# Shaping a nanobody against a PIN domain protein

The target is a PIN domain-containing protein from Candidatus Thermoplasmatota, possibly just one domain of it.

Target sequence: MRAVILDTNALMMPYQFGINIERELSRLLGVCRIIVPTAVVEEVEKLSQQDGEVGRAATLGLSIIKKRGFRLMECAHKGDDGVIEAALKVDGAIVTNDKELKQKAKELELSVIYLRGGNRLEMEEELL

Starting nanobody sequence: EVQLVESGGGLVQPGGSLRLSCAASGFTSSDYYDHWVRQAPGKGLEWIGRISSSGKAKYAPSLKSLVTISRDNSKNTLYLQMNSLRAEDTATYYCVRVDLLGEDDFEEHWGQGTTVTVSS

Folding the sequences together gives this model.
Amino acid sequence: MRAVILDTNALMMPYQFGINIERELSRLLGVCRIIVPTAVVEEVEKLSQQDGEVGRAATLGLSIIKKRGFRLMECAHKGDDGVIEAALKVDGAIVTNDKELKQKAKELELSVIYLRGGNRLEMEEELL
Amino acid sequence: EVQLVESGGGLVQPGGSLRLSCAASGFTSSDYYDHWVRQAPGKGLEWIGRISSSGKAKYAPSLKSLVTISRDNSKNTLYLQMNSLRAEDTATYYCVRVDLLGEDDFEEHWGQGTTVTVSS
């Protein structure tokens, strides 16, 4: 069973693009573990306090974590490094469209799942 | 009770080699990842590499040519072989097991650490 790690921008996708993250991940991987690093939860919580579309996107993302019961993982690092740490722990694929995070993941031979064309998730093949 | 115990640390000269061990006991999962991580004095945690329960290893790119992770399943023991040691390899080294428990769960277990000092 494959693990996936959600980055902050992945949690914003349901509002921003109208996609169902769980359905898309199920289409790509079948049954998988969905994990959110605590540093990502903290970042989304801060964003949810903003007015406008960013705040609404983050609020929906938090509601999805709670309603679907995504597993939280405590990590020593914050931000992108926390997402990388989580992925390394469980050999997880990272769900993100952030170019810098994709590059860090590639350097460590970690798999990446990204949103293509605003409507579906795609997986970049693991080279090893 | 599950337990991980590191050993093999100590003082080593630059250019030397050292093999660290991590003895695992009490674990019942067959689906897990064993990791080596280290922490230099005053620094954050640095991931060295991992080995799966099936024996497939991955390494930090900067360390790939200097370290080897292996596992002896008959002794339930994880190893870290380090070569061409430098002062910057001075750190506390930890083994970490992540058990993959069913579809929706995992558990993370840490050893106490073993200290390696690289000094002339």

The target's site mixes hydrophobic residues (Ile35, Met73, Leu88, Val90, Leu108) with charged ones (Arg33, Arg71, Lys89, Asp91). Numbering runs sequentially along each chain, not by an antibody scheme, and CDR1 to CDR3 are the binder's variable loops. All structures and binding effects here are computed, and only experiments could confirm them.

## 1. Glycine in place of Asp104

Asp104 sits in the binder's CDR3, with no assignable contacts because the starting design has no reliable placement. As far as predicted binding goes, glycine is highly beneficial, and this design becomes the running best. Gly104 only grazes target Met1, Arg33 and Arg71, so the gain probably comes from extra room or backbone freedom.

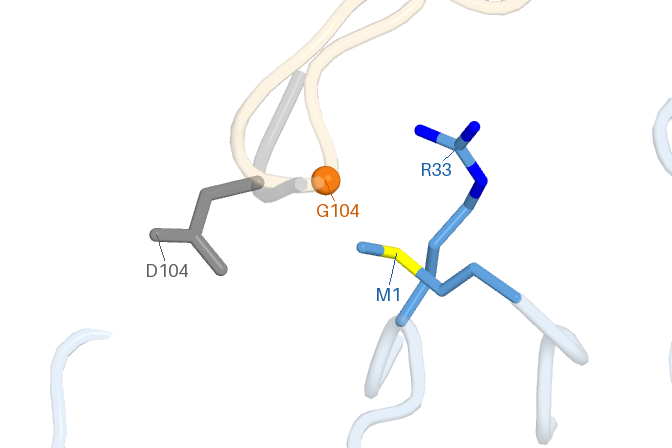
Glycine in place of Asp104 near target Met1 and Arg33, with the old side chain gray, the new residue orange and target residues blue. Here and below, any dashes link polar atoms that lie close in one sampled model; the text follows the consensus of the predictions, so the two can differ.

## 2. Lysine in place of Leu100

Leu100, in CDR3, rests against target Val90. Lysine is predicted to weaken binding greatly. The binder loses its defined placement, perhaps because a charge suits this hydrophobic contact poorly.

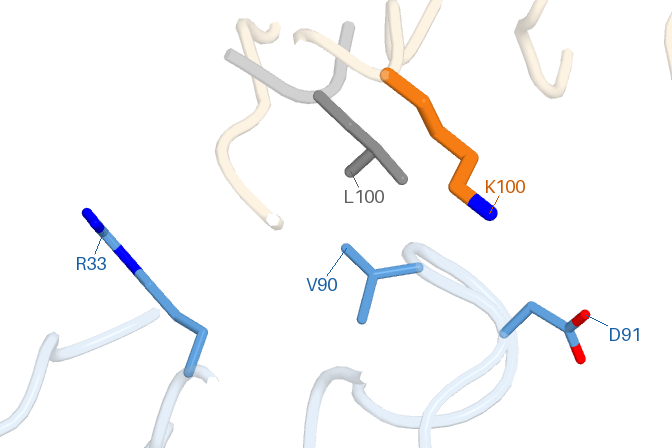
Lysine in place of Leu100, with target Arg33, Val90 and Asp91.

## 3. Tryptophan, isoleucine and tyrosine in place of Asp31, Tyr33 and Asp105

In CDR1, Asp31 brushes target Arg33, while Tyr33 lies against target Val90 and hydrogen-bonds to Asp91. In CDR3, Asp105 makes a backbone hydrogen bond to target Arg33 and a salt bridge with Arg71. These swaps leave the modelled hold far looser than the running best's. No dependable pose emerges, and no single swap can be blamed.

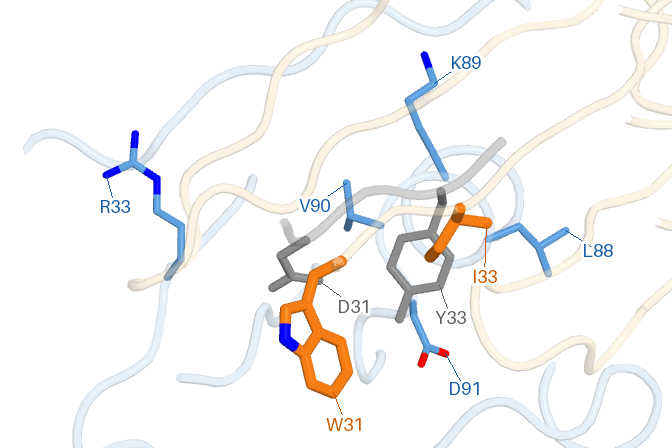
Isoleucine and tryptophan in place of Tyr33 and Asp31, near target Arg33, Val90 and Asp91.

## 4. Tyrosine, glycine and phenylalanine in place of Arg50, Lys58 and Gly104

In CDR2, Arg50 forms a salt bridge with target Asp91 and hydrogen-bonds to the backbone of Leu88. Lys58 bonds to the target backbone at Leu108 and Glu109, while Gly104 makes only glancing contacts. Against the running best, the prediction is much worse. The binder has no clear placement, plausibly through lost polar anchors, crowding at position 104, or both.

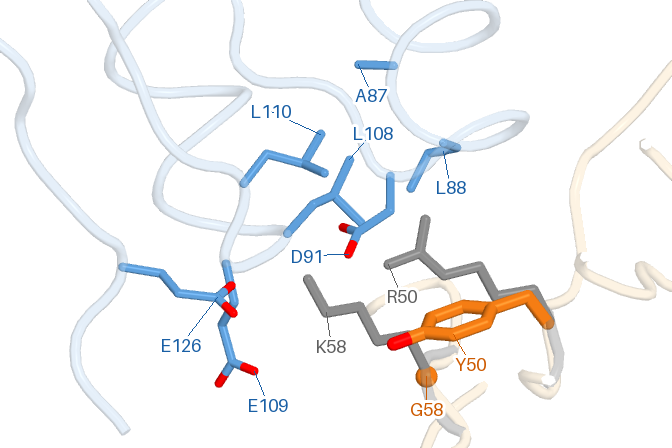
Tyrosine and glycine in place of Arg50 and Lys58, laid onto the earlier pose beside target Leu88, Asp91, Leu108 and Glu109.

## 5. Leucine in place of Ser52

Ser52, in CDR2, makes no lasting target contact. The expected effect of leucine is much weaker binding. No reliable pose remains, a result that direct contacts do not explain.

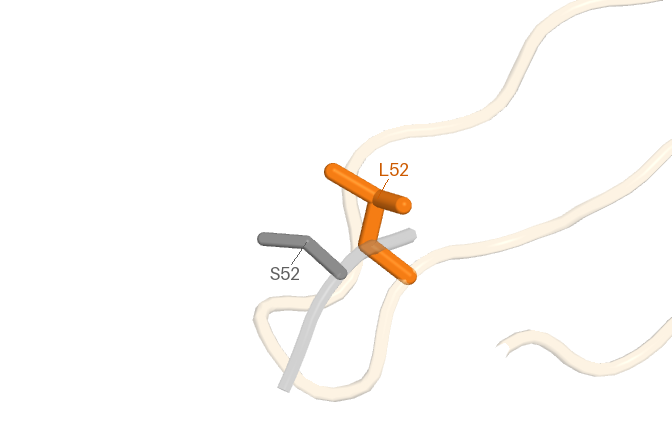
Leucine in place of Ser52, with no target residue close enough to draw.

## 6. Phenylalanine in place of Tyr59

Tyr59, in CDR2, lightly touches target Leu108. With phenylalanine, predicted binding holds about level, and the running best keeps tyrosine. Phe59 has no persistent contact, suggesting that neither the hydroxyl nor that light touch matters much.

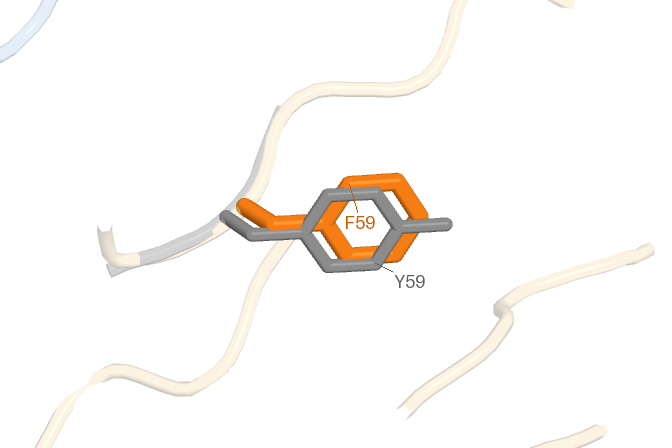
Phenylalanine in place of Tyr59, with no target residue in drawing range.

## 7. Threonine, glycine and tyrosine in place of Asp31, Arg50 and Phe106

Asp31 skims target Arg33, Arg50 holds target Leu88 and Asp91, and CDR3's Phe106 nestles against target Ile35, Arg71 and Met73. For modelled binding, the combination is severely detrimental. The binder finds no settled position. Losing the arginine's salt bridge or bringing a hydroxyl to a largely hydrophobic patch could each contribute.

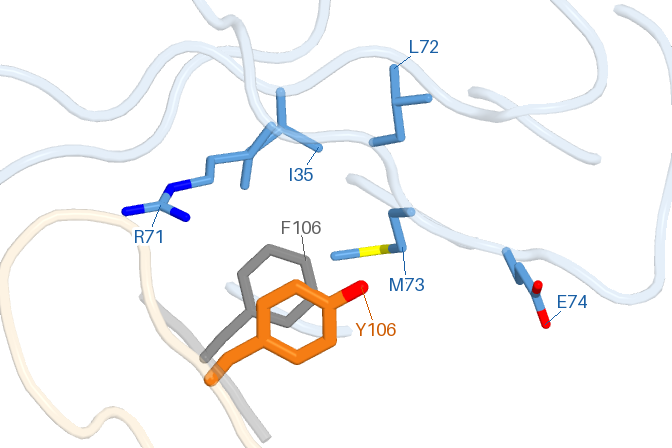
Tyrosine in place of Phe106, near target Ile35, Arg71, Leu72 and Met73.

## 8. Proline in place of Gly102

Gly102, in CDR3, has no regular partner on the target. Proline is predicted to strengthen binding, and it joins Gly104 in the running best. Pro102 makes no lasting contact either. Its ring restricts the backbone and may steady the loop in a useful shape.

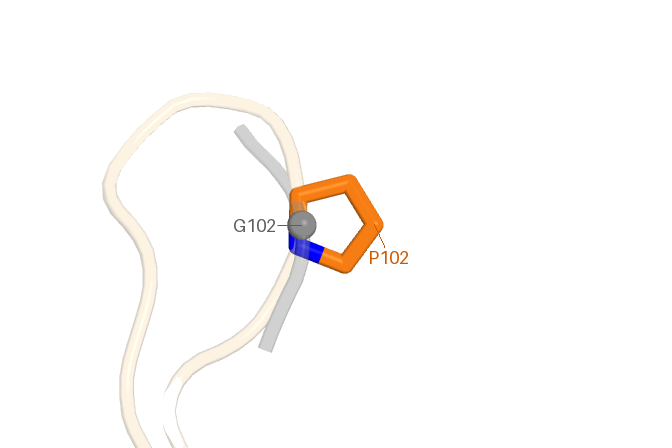
Proline in place of Gly102, with no target residue near enough to show.

## 9. Isoleucine, aspartate and glycine in place of Tyr33, Glu103 and Asp105

Tyr33 contacts target Val90 and Asp91, and CDR3's Glu103 has a backbone hydrogen bond to target Arg71. Asp105 pairs with that arginine and bonds to target Arg33. The swaps leave the computed hold tighter, and all are carried forward.

Ile33 keeps the packing without tyrosine's hydrogen bond. Both backbone bonds survive, Asp103 takes over the salt bridge to target Arg71, and binder Asp31 gains one with target Arg33. Better-arranged charge pairs may explain the gain, though no swap is isolated.

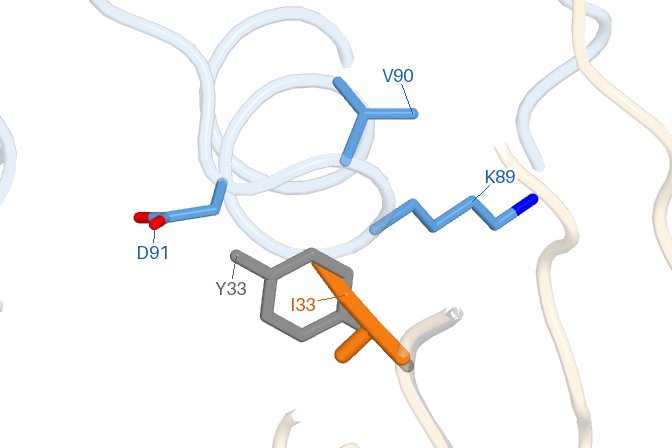
Isoleucine in place of Tyr33, with target Lys89, Val90 and Asp91.

## 10. Tyrosine, aspartate and tyrosine in place of Ile33, Arg50 and Glu108

Ile33 leans on target Val90 and Asp91, Arg50 pairs with that aspartate, and CDR3's Glu108 forms a salt bridge with target Lys89. Relative to the running best, the computed result is far worse. No trustworthy pose remains. Both salt bridges lose a partner, and Asp50 may repel target Asp91, but these effects cannot be separated.

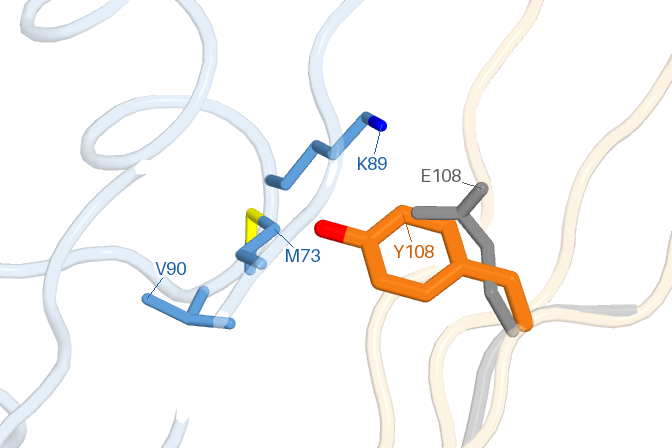
Tyrosine in place of Glu108, laid onto the earlier pose beside target Met73, Lys89 and Val90.

## 11. Lysine in place of Leu100

In the current running best, Leu100 lies against both Arg33 and Val90 of the target. Lysine is expected to make binding much weaker. Lys100 keeps only the arginine contact, apparently trading hydrophobic packing for a meeting of like charges.

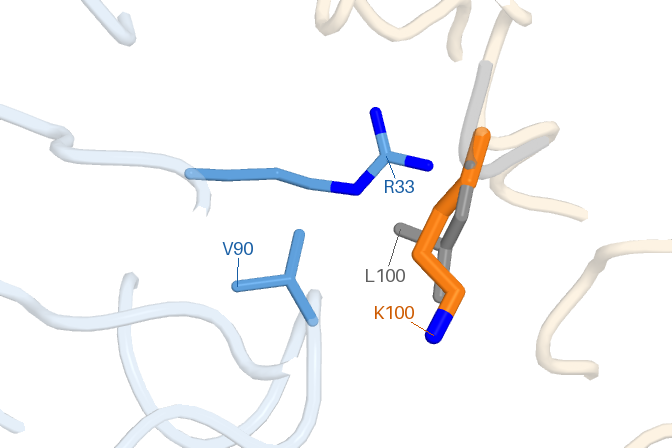
Lysine in place of Leu100, with target Arg33 and Val90.

## 12. Valine in place of Leu100

This swap shortens the side chain touching target Arg33 and Val90 while keeping it hydrophobic. With valine, predicted binding worsens sharply. The binder cannot be placed reliably, suggesting that hydrophobicity alone is insufficient here.

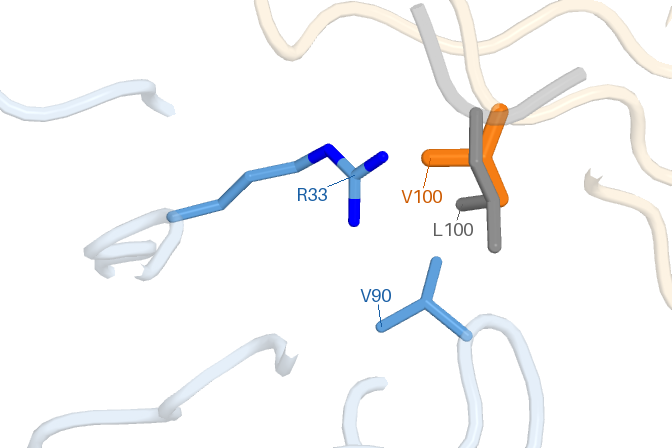
Valine in place of Leu100, with target Arg33 and Val90.

## 13. Valine in place of Ile33

Ile33 sits against target Val90 and Asp91. For predicted binding, valine is detrimental. Val33 reaches only Val90, and binder Glu108 stops packing against target Lys89. Isoleucine's extra carbon probably helps fill this part of the interface.

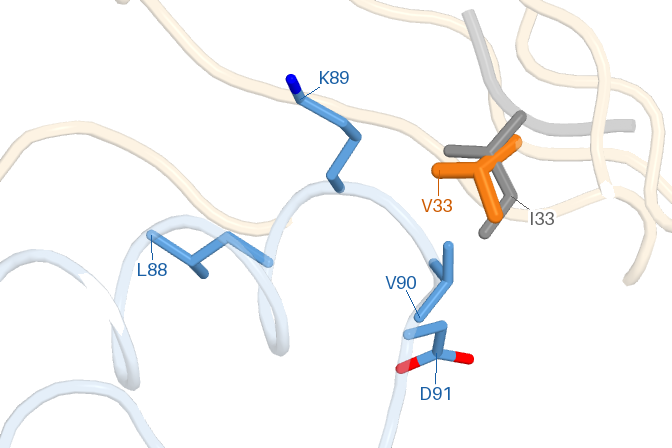
Valine in place of Ile33, with target Leu88, Lys89, Val90 and Asp91.

## 14. Isoleucine in place of Asp31

Asp31 forms a salt bridge with target Arg33. Isoleucine is predicted to weaken binding. Ile31 finds no stable partner, so the missing charge pair is the likely cost.

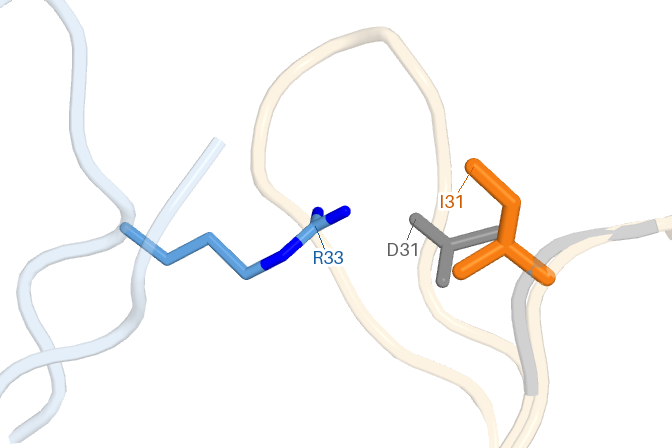
Isoleucine in place of Asp31, with target Arg33.

## 15. Isoleucine in place of Leu100

Leu100 touches target Arg33 and Val90, and isoleucine matches its size but branches nearer the backbone. The swap leaves the modelled hold far looser. Ile100 keeps only the Val90 contact, and binder Leu101 and Gly105 lose their backbone hydrogen bonds to target Arg33. Early branching, shared with valine, may distort the loop.

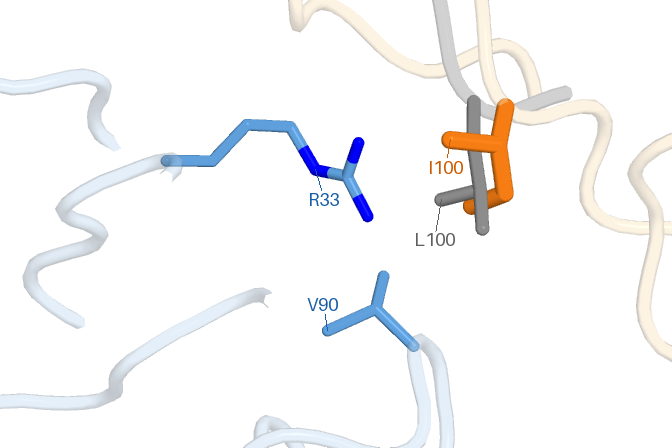
Isoleucine in place of Leu100, with target Arg33 and Val90.

## 16. Threonine in place of Glu108

Glu108 lies against target Lys89 and pairs with its charge. The expected effect of threonine is far weaker binding. Thr108 makes no sustained contact. Binder Val98 now meets the lysine, but apparently cannot make up for the salt bridge.

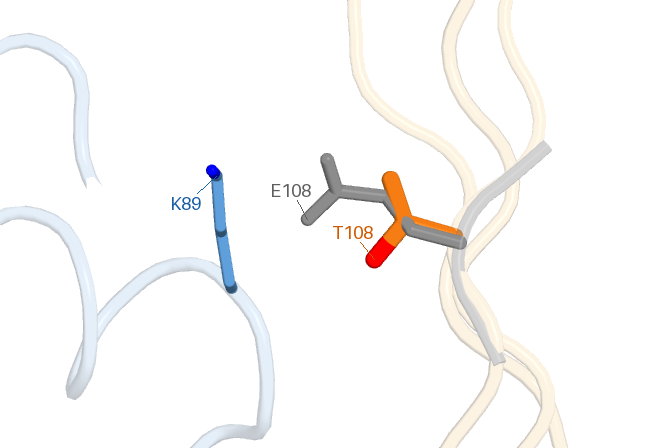
Threonine in place of Glu108, with target Lys89.

## What this target wants

The best design overall is design 9, carrying Ile33, Pro102, Asp103, Gly104 and Gly105. It has a confidently modelled interface and is predicted to bind far better than the start.

Its sequence: EVQLVESGGGLVQPGGSLRLSCAASGFTSSDYIDHWVRQAPGKGLEWIGRISSSGKAKYAPSLKSLVTISRDNSKNTLYLQMNSLRAEDTATYYCVRVDLLPDGGFEEHWGQGTTVTVSS

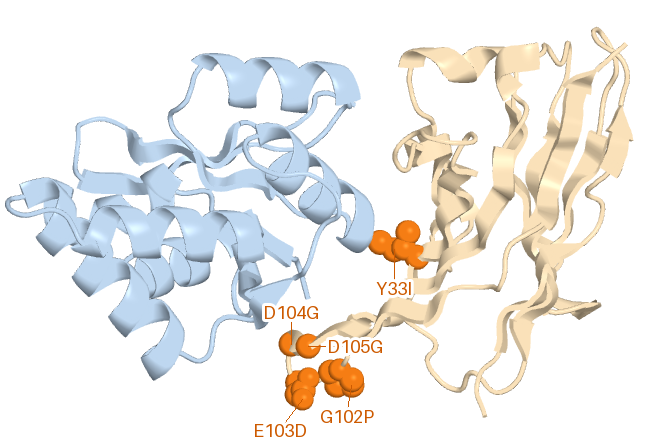
The whole final complex, with the target pale blue, the binder pale orange and side chains that differ from the start as orange spheres.

The predictions favor closely fitted hydrophobic side chains against target Val90: leucine at binder position 100, and isoleucine over valine at 33. Binder Phe106 covers target Ile35, Leu72 and Met73, while framework Trp47 and Pro61 meet target Leu88 and Leu108, though none of these is tested alone.

They also favor complementary charges, with binder Asp31, Asp103 and Glu108 facing target Arg33, Arg71 and Lys89 respectively, and binder Arg50 facing target Asp91. Single swaps support Asp31 and Glu108, whereas evidence for the others comes from combinations.

In CDR3, they favor proline at 102 and glycine at 104, within a loop whose Leu101, Gly104 and Gly105 make backbone hydrogen bonds to target Arg33. They argue against removing the charge pairs, placing lysine or an early-branching side chain at binder position 100, and putting leucine at 52, even though serine there has no lasting target contact.